Interviewer: The binder covers a patch of strands and flanking loops, rich in aromatic and aliphatic side chains, on a DUF1850 domain-containing protein from Pseudomonadota.

The target is: MSLCILTGAKITTIAISFFTLSWTHSVEKTEWQEDWKINNTKLEIIEARVQGSGAGMDPPDGSKYINGWWTYKPKELIIKELFLSTSNTSLINWKICINGSCEVLDNNQANPIKIFPCD

The starting minibinder, 83 residues long, is: GYISVSEFVMKFNDIVSEFYSSDDKEKYIEEMKKLVKRFKKSVGSYSDFEKMFAGGQLEMYKFLLESNPELKKLYEEMMKLVQ

In silico complex, binder last:
């Protein structure tokens, strides 16, 4: 199974079945992470996490606090592709982590970053 | 009808993807309007984390949604409900 990442005119193809998407949430200004698996033609989210500062906030219902992160497991959330917004700068730190190695995605371009299963 | 946060995100993603790739933009704006009606009826019962999760998913598509005045209005309405 392969994952394709389209940034501008460039497509990067990676032979994987799992990745983590990470970014700074624009409203809460906290680190957010999502674990995704590739299911042939679809993407399924396994877990969503937001880094807990603890400042003035009760734990959300349905979450677990694990090693500094509030975690949530969406049920049966399956989509064909991800579109990551790339303009207006304040959300520009999209990172993808594969096998423990993380890279910032190039978001300095007009079209959204598209992440999708390929092959 | 009630819509779970997972079903909302799936339908939202499908509509945005089709809107981006389709020549029939109006069809998917109407589908989004229908989805937003269900979201408005359901979001009051979401947990705090489910609201934050929905908000994060909406922000993934912020600039795509802001490229169309009707979708921008709907985006802003939904963001107010999850904040």
């Amino acid at each position: 199974m392969s994952l394709c990442i389209l940034t501008g005119a460039k497509i990067t193809t990676i032979a994987i079945s799992f990745f983590t998407l990470s970014w700074t949430h624009s409203v809460e200004k906290t680190e957010w992470q999502e674990d995704w698996k590739i299911n042939n033609t679809k993407l399924e989210i396994i877990e969503a996490r937001v880094q807990g500062s603890g400042a003035g906030m009760d734990p959300p219902d349905g979450s677990k606090y694990i090693n500094g992160w509030w975690t949530y497991k969406p049920k049966e959330l399956i989509i064909k592709e991800l579109f990551l917004s790339t303009s207006n700068t304040s959300l520009i730190n999209w990172k993808i982590c594969i096998n423990g190695s993380c890279e910032v995605l190039d978001n300095n371009q007009a079209n959204p970053i598209k992440i999708f299963p390929c092959d | 009808g009630y819509i779970s946060v997972s079903e909302f995100v799936m339908k939202f993603n499908d509509i945005v993807s089709e809107f981006y790739s389709s020549d029939d933009k109006e069809k998917y704006i109407e589908e989004m309007k229908k989805l937003v009606k269900r979201f408005k009826k359901s979001v009051g019962s979401y947990s705090d984390f489910e609201k934050m999760f929905a908000g994060g998913q909406l922000e993934m598509y912020k600039f795509l949604l802001e490229s169309n005045p009707e979708l921008k209005k709907l985006y802003e309405e939904m963001m107010k409900l999850v904040q």

Designer: Every structure and binding outcome here is predicted by a model, not measured.

Interviewer: What is the net effect of the mutation F63D on the starting binder?

Designer: A large predicted gain. In helix 3, aspartate keeps phenylalanine's contacts with target S85 and S87 and adds hydrogen bonds to T86 and S87, which probably suits this polar loop. This design becomes the running best.

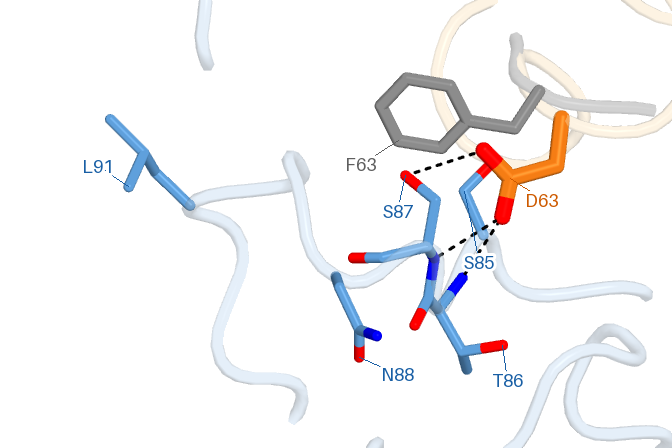
F63D beside target S85, T86 and S87, with the old side chain gray, the new one orange and target residues blue. Here and below, any dashes link polar atoms that lie close in one sampled model; the text counts only contacts that most of the models share.

Interviewer: Does S6E with Q57Y improve on that?

Designer: No, predicted binding declines. In helix 1, E6 adds contacts with target Y72 and P74. In helix 3, Y57 loses glutamine's hydrogen bond to target E34 and only grazes L82. Neither mutation can be blamed separately.

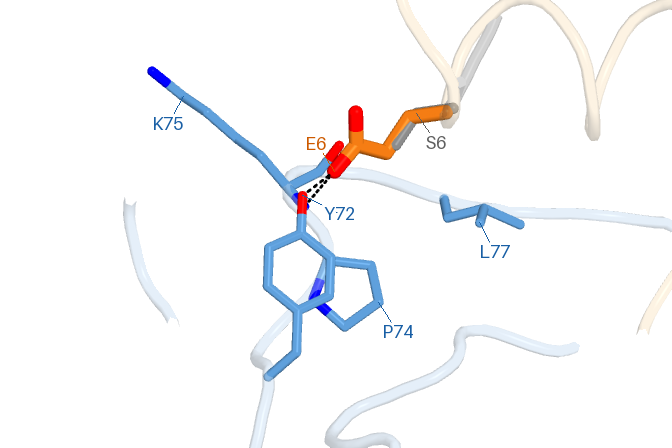
S6E near target Y72, P74, K75 and L77.

Interviewer: True or false: V5F would outperform the running best.

Designer: False, it should fall far short. Either side chain at this helix 1 position merely brushes target Y72, but binder S6, F49 and M52 each lose a packing contact. The bulkier ring may disturb how the helices sit.

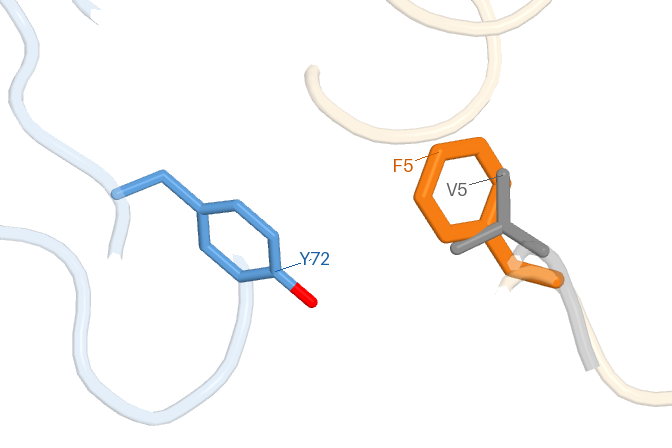
V5F near target Y72.

Interviewer: Might G56V be expected to bind more poorly?

Designer: No, it should bind better. Glycine offers just a backbone hydrogen bond to target H25, whereas valine rests against target W23 and W32, plausibly filling a hydrophobic gap beneath helix 3. The mutation is carried forward.

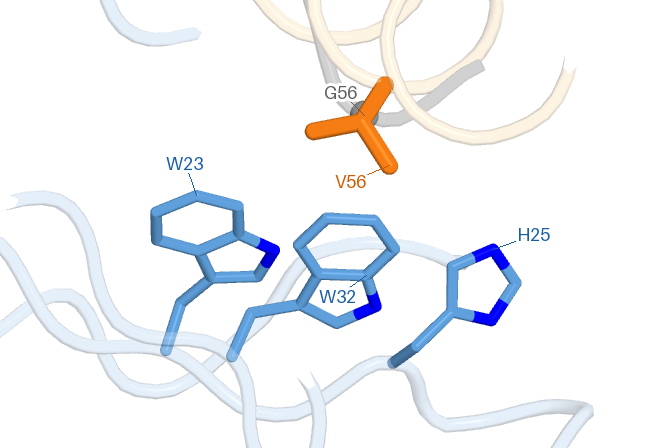
G56V beside target W23, H25 and W32.

Interviewer: What is the net effect of F49L?

Designer: A predicted loss. Early in helix 3, phenylalanine nestles among target W32, A48, V50, P60, W70 and Y72. Leucine loses the first three, and its backbone hydrogen bond moves from target D61 to D58. It probably fills the pocket less well.

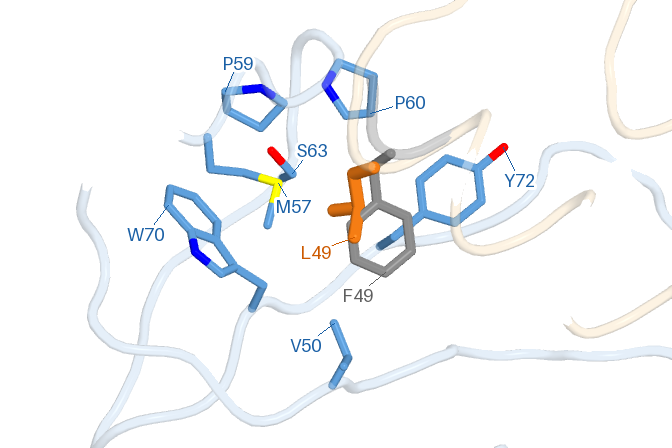
F49L among target V50, P60, W70 and Y72.

Interviewer: Does F49D improve binding?

Designer: No, modelled binding declines. Aspartate hydrogen-bonds to target W70 and touches Y72, but most of the ring's packing disappears and the binder shifts. A small, charged group seems ill suited to this hydrophobic pocket.

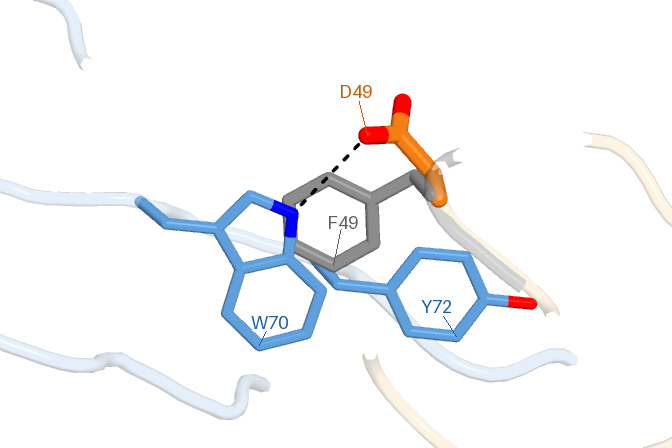
F49D beside target W70 and Y72, with the old binder laid onto the new pose.

Interviewer: True or false: Q57F would beat the running best.

Designer: False, they are predicted to tie. The hydrogen bond to target E34 gives way to packing against I79, while binder Y61 gains hydrogen bonds to the target backbone. These changes may cancel out, and Q57 stays.

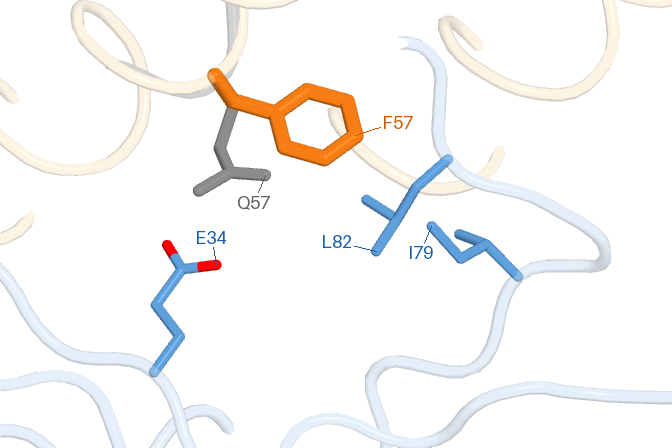
Q57F near target E34, I79 and L82.

Interviewer: Might N13Q weaken binding?

Designer: No, binding should be similar. The longer amide in helix 1 preserves both the packing against target I79 and the hydrogen bond to the E81 backbone. Extra contact with E81 brings no evident benefit.

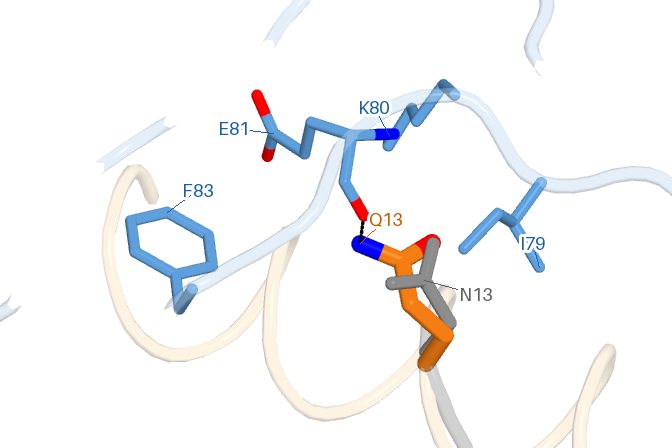
N13Q beside target I79, K80 and E81.

Interviewer: What does M52K do overall?

Designer: No net effect is predicted. This helix 3 methionine lies against target W32 and P60. Lysine keeps the W32 contact, presumably through its hydrocarbon stem, and trades P60 for a salt bridge with target E28.

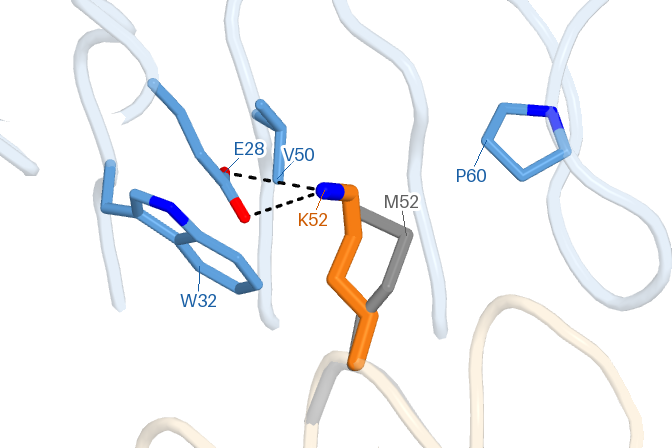
M52K among target E28, W32 and P60.

Interviewer: Is D48F with V56G an improvement?

Designer: No, predicted binding drops sharply. At the start of helix 3, F48 touches target M57 in place of P60 and D61, and the binder's hydrogen bonds to D61 disappear. G56 scarcely reaches target W23 and W32. Since valine helped alone, removing it probably contributes, but the share due to D48F is unknown.

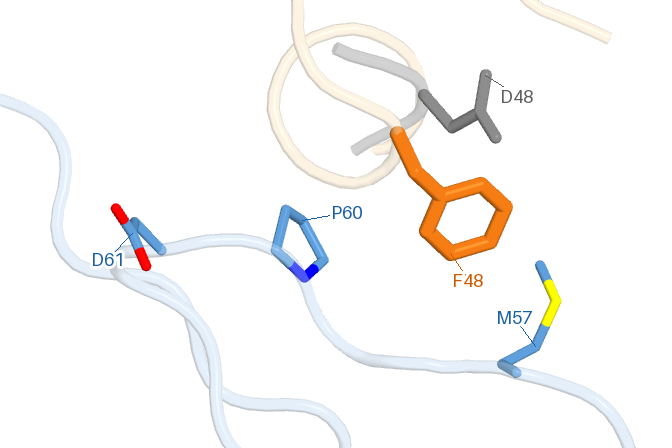
D48F near target M57, P60 and D61.

Interviewer: True or false: M60F with K62S would outperform the running best.

Designer: False, a tie is expected. In helix 3, F60 keeps methionine's contacts with target W23 and W94 and adds others, including L21 and L82. S62 replaces packing against target N88 with hydrogen bonds to S85 and N88. More contacts need not mean a better design.

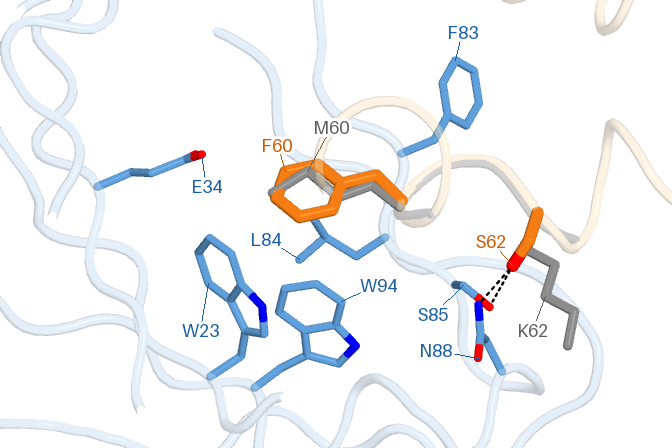
M60F and K62S among target W23, S85, N88 and W94.

Interviewer: Might E50R bind more poorly?

Designer: Yes, poorer binding is expected. Both side chains lean on target Y72 from helix 3, but binder S47 and D48 lose contacts with target D61 and P60, respectively. Reversing the charge may unsettle that neighboring stretch.

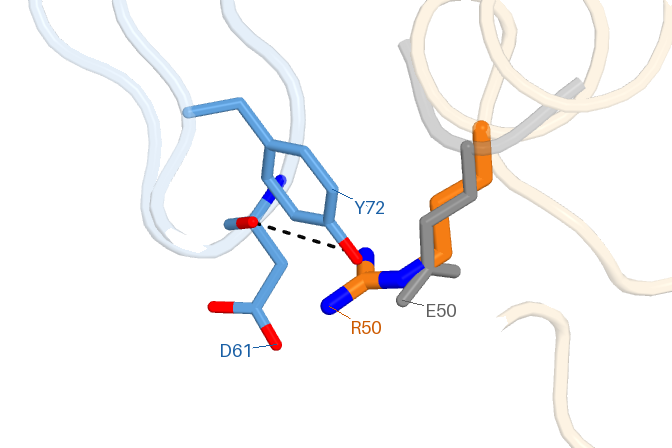
E50R near target D61 and Y72.

Interviewer: What is the net effect of F53R?

Designer: A large predicted loss. This helix 3 phenylalanine sits among target I45, A48, Y72, P74 and L77. Arginine leaves them for target W32 and a salt bridge with E34, which apparently cannot repay the lost hydrophobic packing.

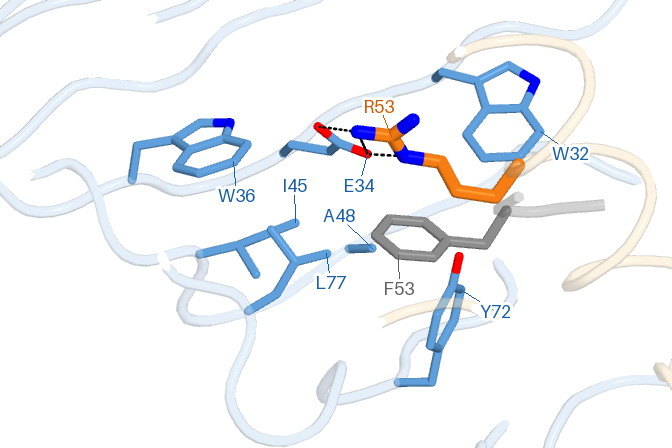
F53R among target W32, E34, I45, Y72 and L77.

Interviewer: Does E18H improve binding?

Designer: No, predicted binding is on a par. Helix 1 loses its salt bridge to target K80, and histidine finds no lasting partner, suggesting that the bridge contributes little.

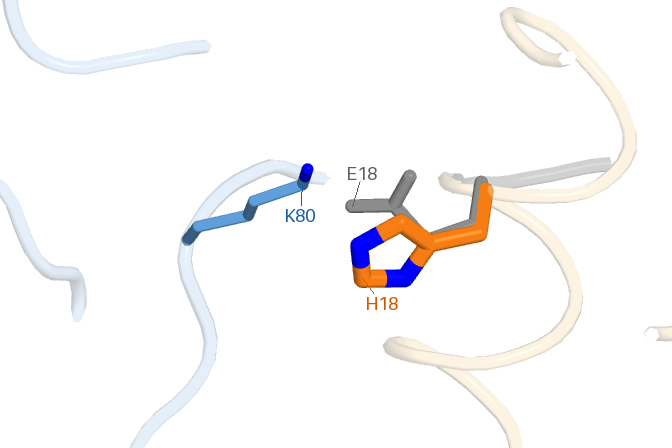
E18H near target K80.

Interviewer: True or false: F49Y would beat the running best.

Designer: False, it should underperform. Tyrosine retains much of the packing and hydrogen-bonds to the backbone of target W70, but loses contacts including W32, A48 and D61. Accommodating the hydroxyl may displace the ring.

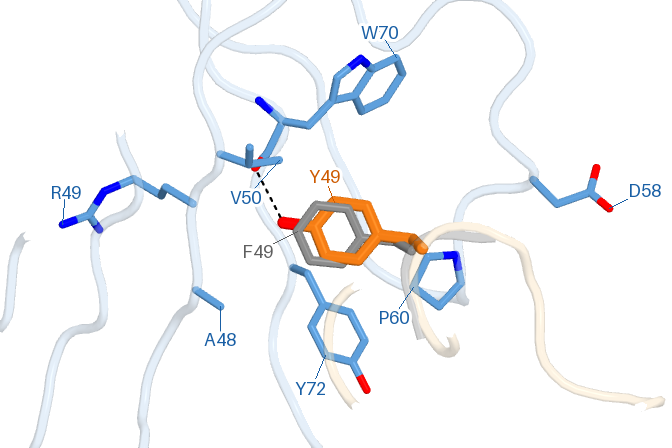
F49Y among target A48, V50, P60, W70 and Y72.

Interviewer: Might Y61N with D63F bind more poorly?

Designer: No, it should bind better. In helix 3, N61 largely gives up tyrosine's packing against target F83, which binder V16 now touches. The restored F63 loses aspartate's bonds to target T86 and S87 but reaches A110, N111 and P112, unlike in the starting design. Binder E59 also gains target T89 and S90. The smaller N61 may permit this arrangement, though neither mutation is isolated. Both enter the running best.

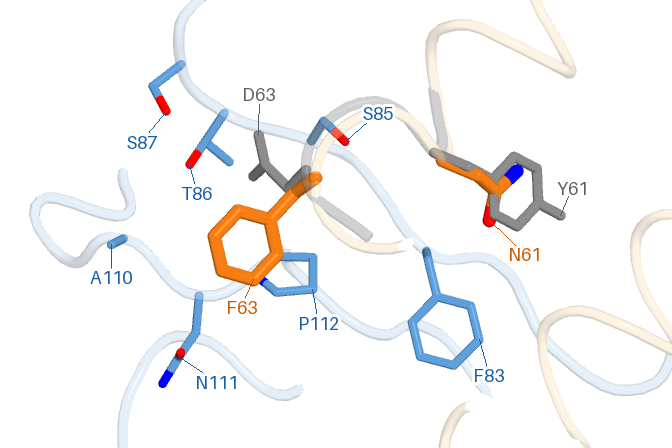
Y61N and D63F near target F83, S85, A110, N111 and P112.

Interviewer: What is the net effect of F49M?

Designer: A computed loss. Methionine keeps many of phenylalanine's contacts but misses target A48 and W70, and binder E59 loses contacts with target T89 and S90. A flexible chain seems a poorer fit than the flat ring.

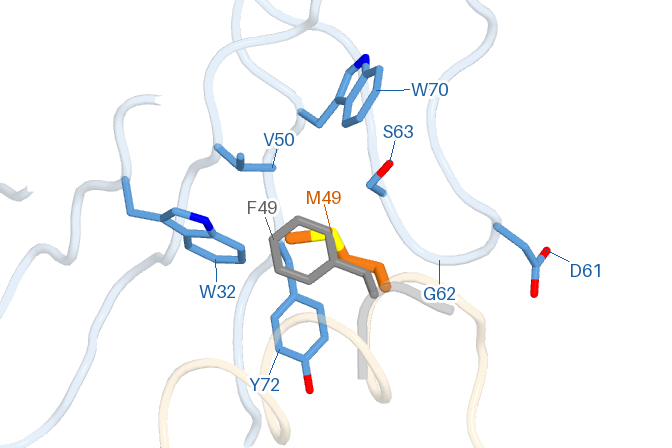
F49M among target W32, V50, W70 and Y72.

Interviewer: Does F63I improve on the running best?

Designer: No, predicted binding is comparable. Isoleucine keeps the backbone hydrogen bond to target S85 and the contact with P112, while exchanging A110 and N111 for packing against S85. A ring appears optional here, though F63 stays.

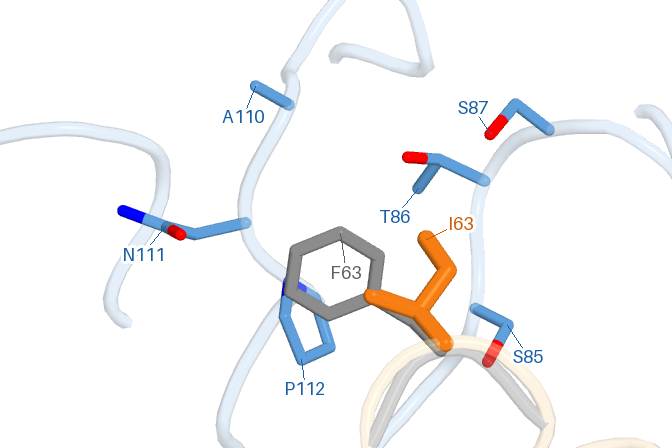
F63I near target S85, A110, N111 and P112.

Interviewer: Which design ranks highest overall?

Designer: The one carrying G56V and Y61N, with position 63 back at phenylalanine. It is predicted to bind far better than the start, and its interface is modelled with confidence.

Its sequence is: GYISVSEFVMKFNDIVSEFYSSDDKEKYIEEMKKLVKRFKKSVGSYSDFEKMFAGVQLEMNKFLLESNPELKKLYEEMMKLVQ

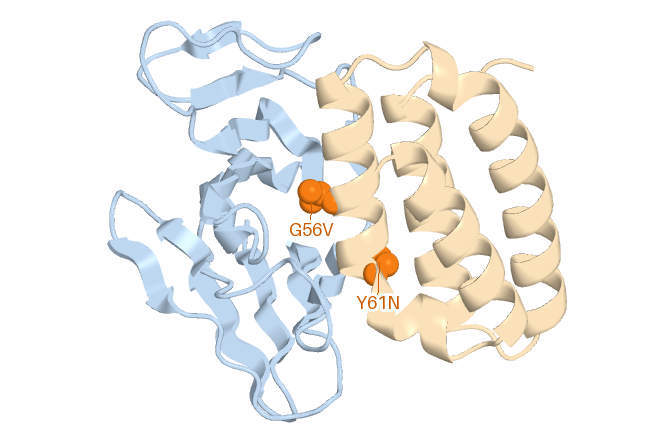
The final complex, with the target pale blue, the binder pale orange and the changed side chains, V56 and N61, as orange spheres.

Interviewer: So what does this target want from a binder?

Designer: The predictions favor a hydrophobic face on helix 3: F49 in the pocket lined by target W70 and Y72, F53 against target I45 and L77, and V56 against target W23 and W32. Hydrogen bonds flank that face, from binder residues 47 to 49 to target D61, and from binder 60, 62 and 63 to target S85. Helix 1 covers the target from L77 to F83.

Binder position 63 seems to depend on context. Aspartate is favored alongside G56 and Y61, while phenylalanine or isoleucine serves alongside V56 and N61. Binder positions 13, 18, 52 and 57 each tolerate a substitution without gain, as do 60 and 62 together.

The predictions argue against phenylalanine at 5, arginine at 50 or 53, glycine at 56, and leucine, methionine, aspartate or tyrosine at 49. In the pockets around binder 49 and 53, they favor a well-fitting nonpolar ring over an added hydrogen bond or salt bridge.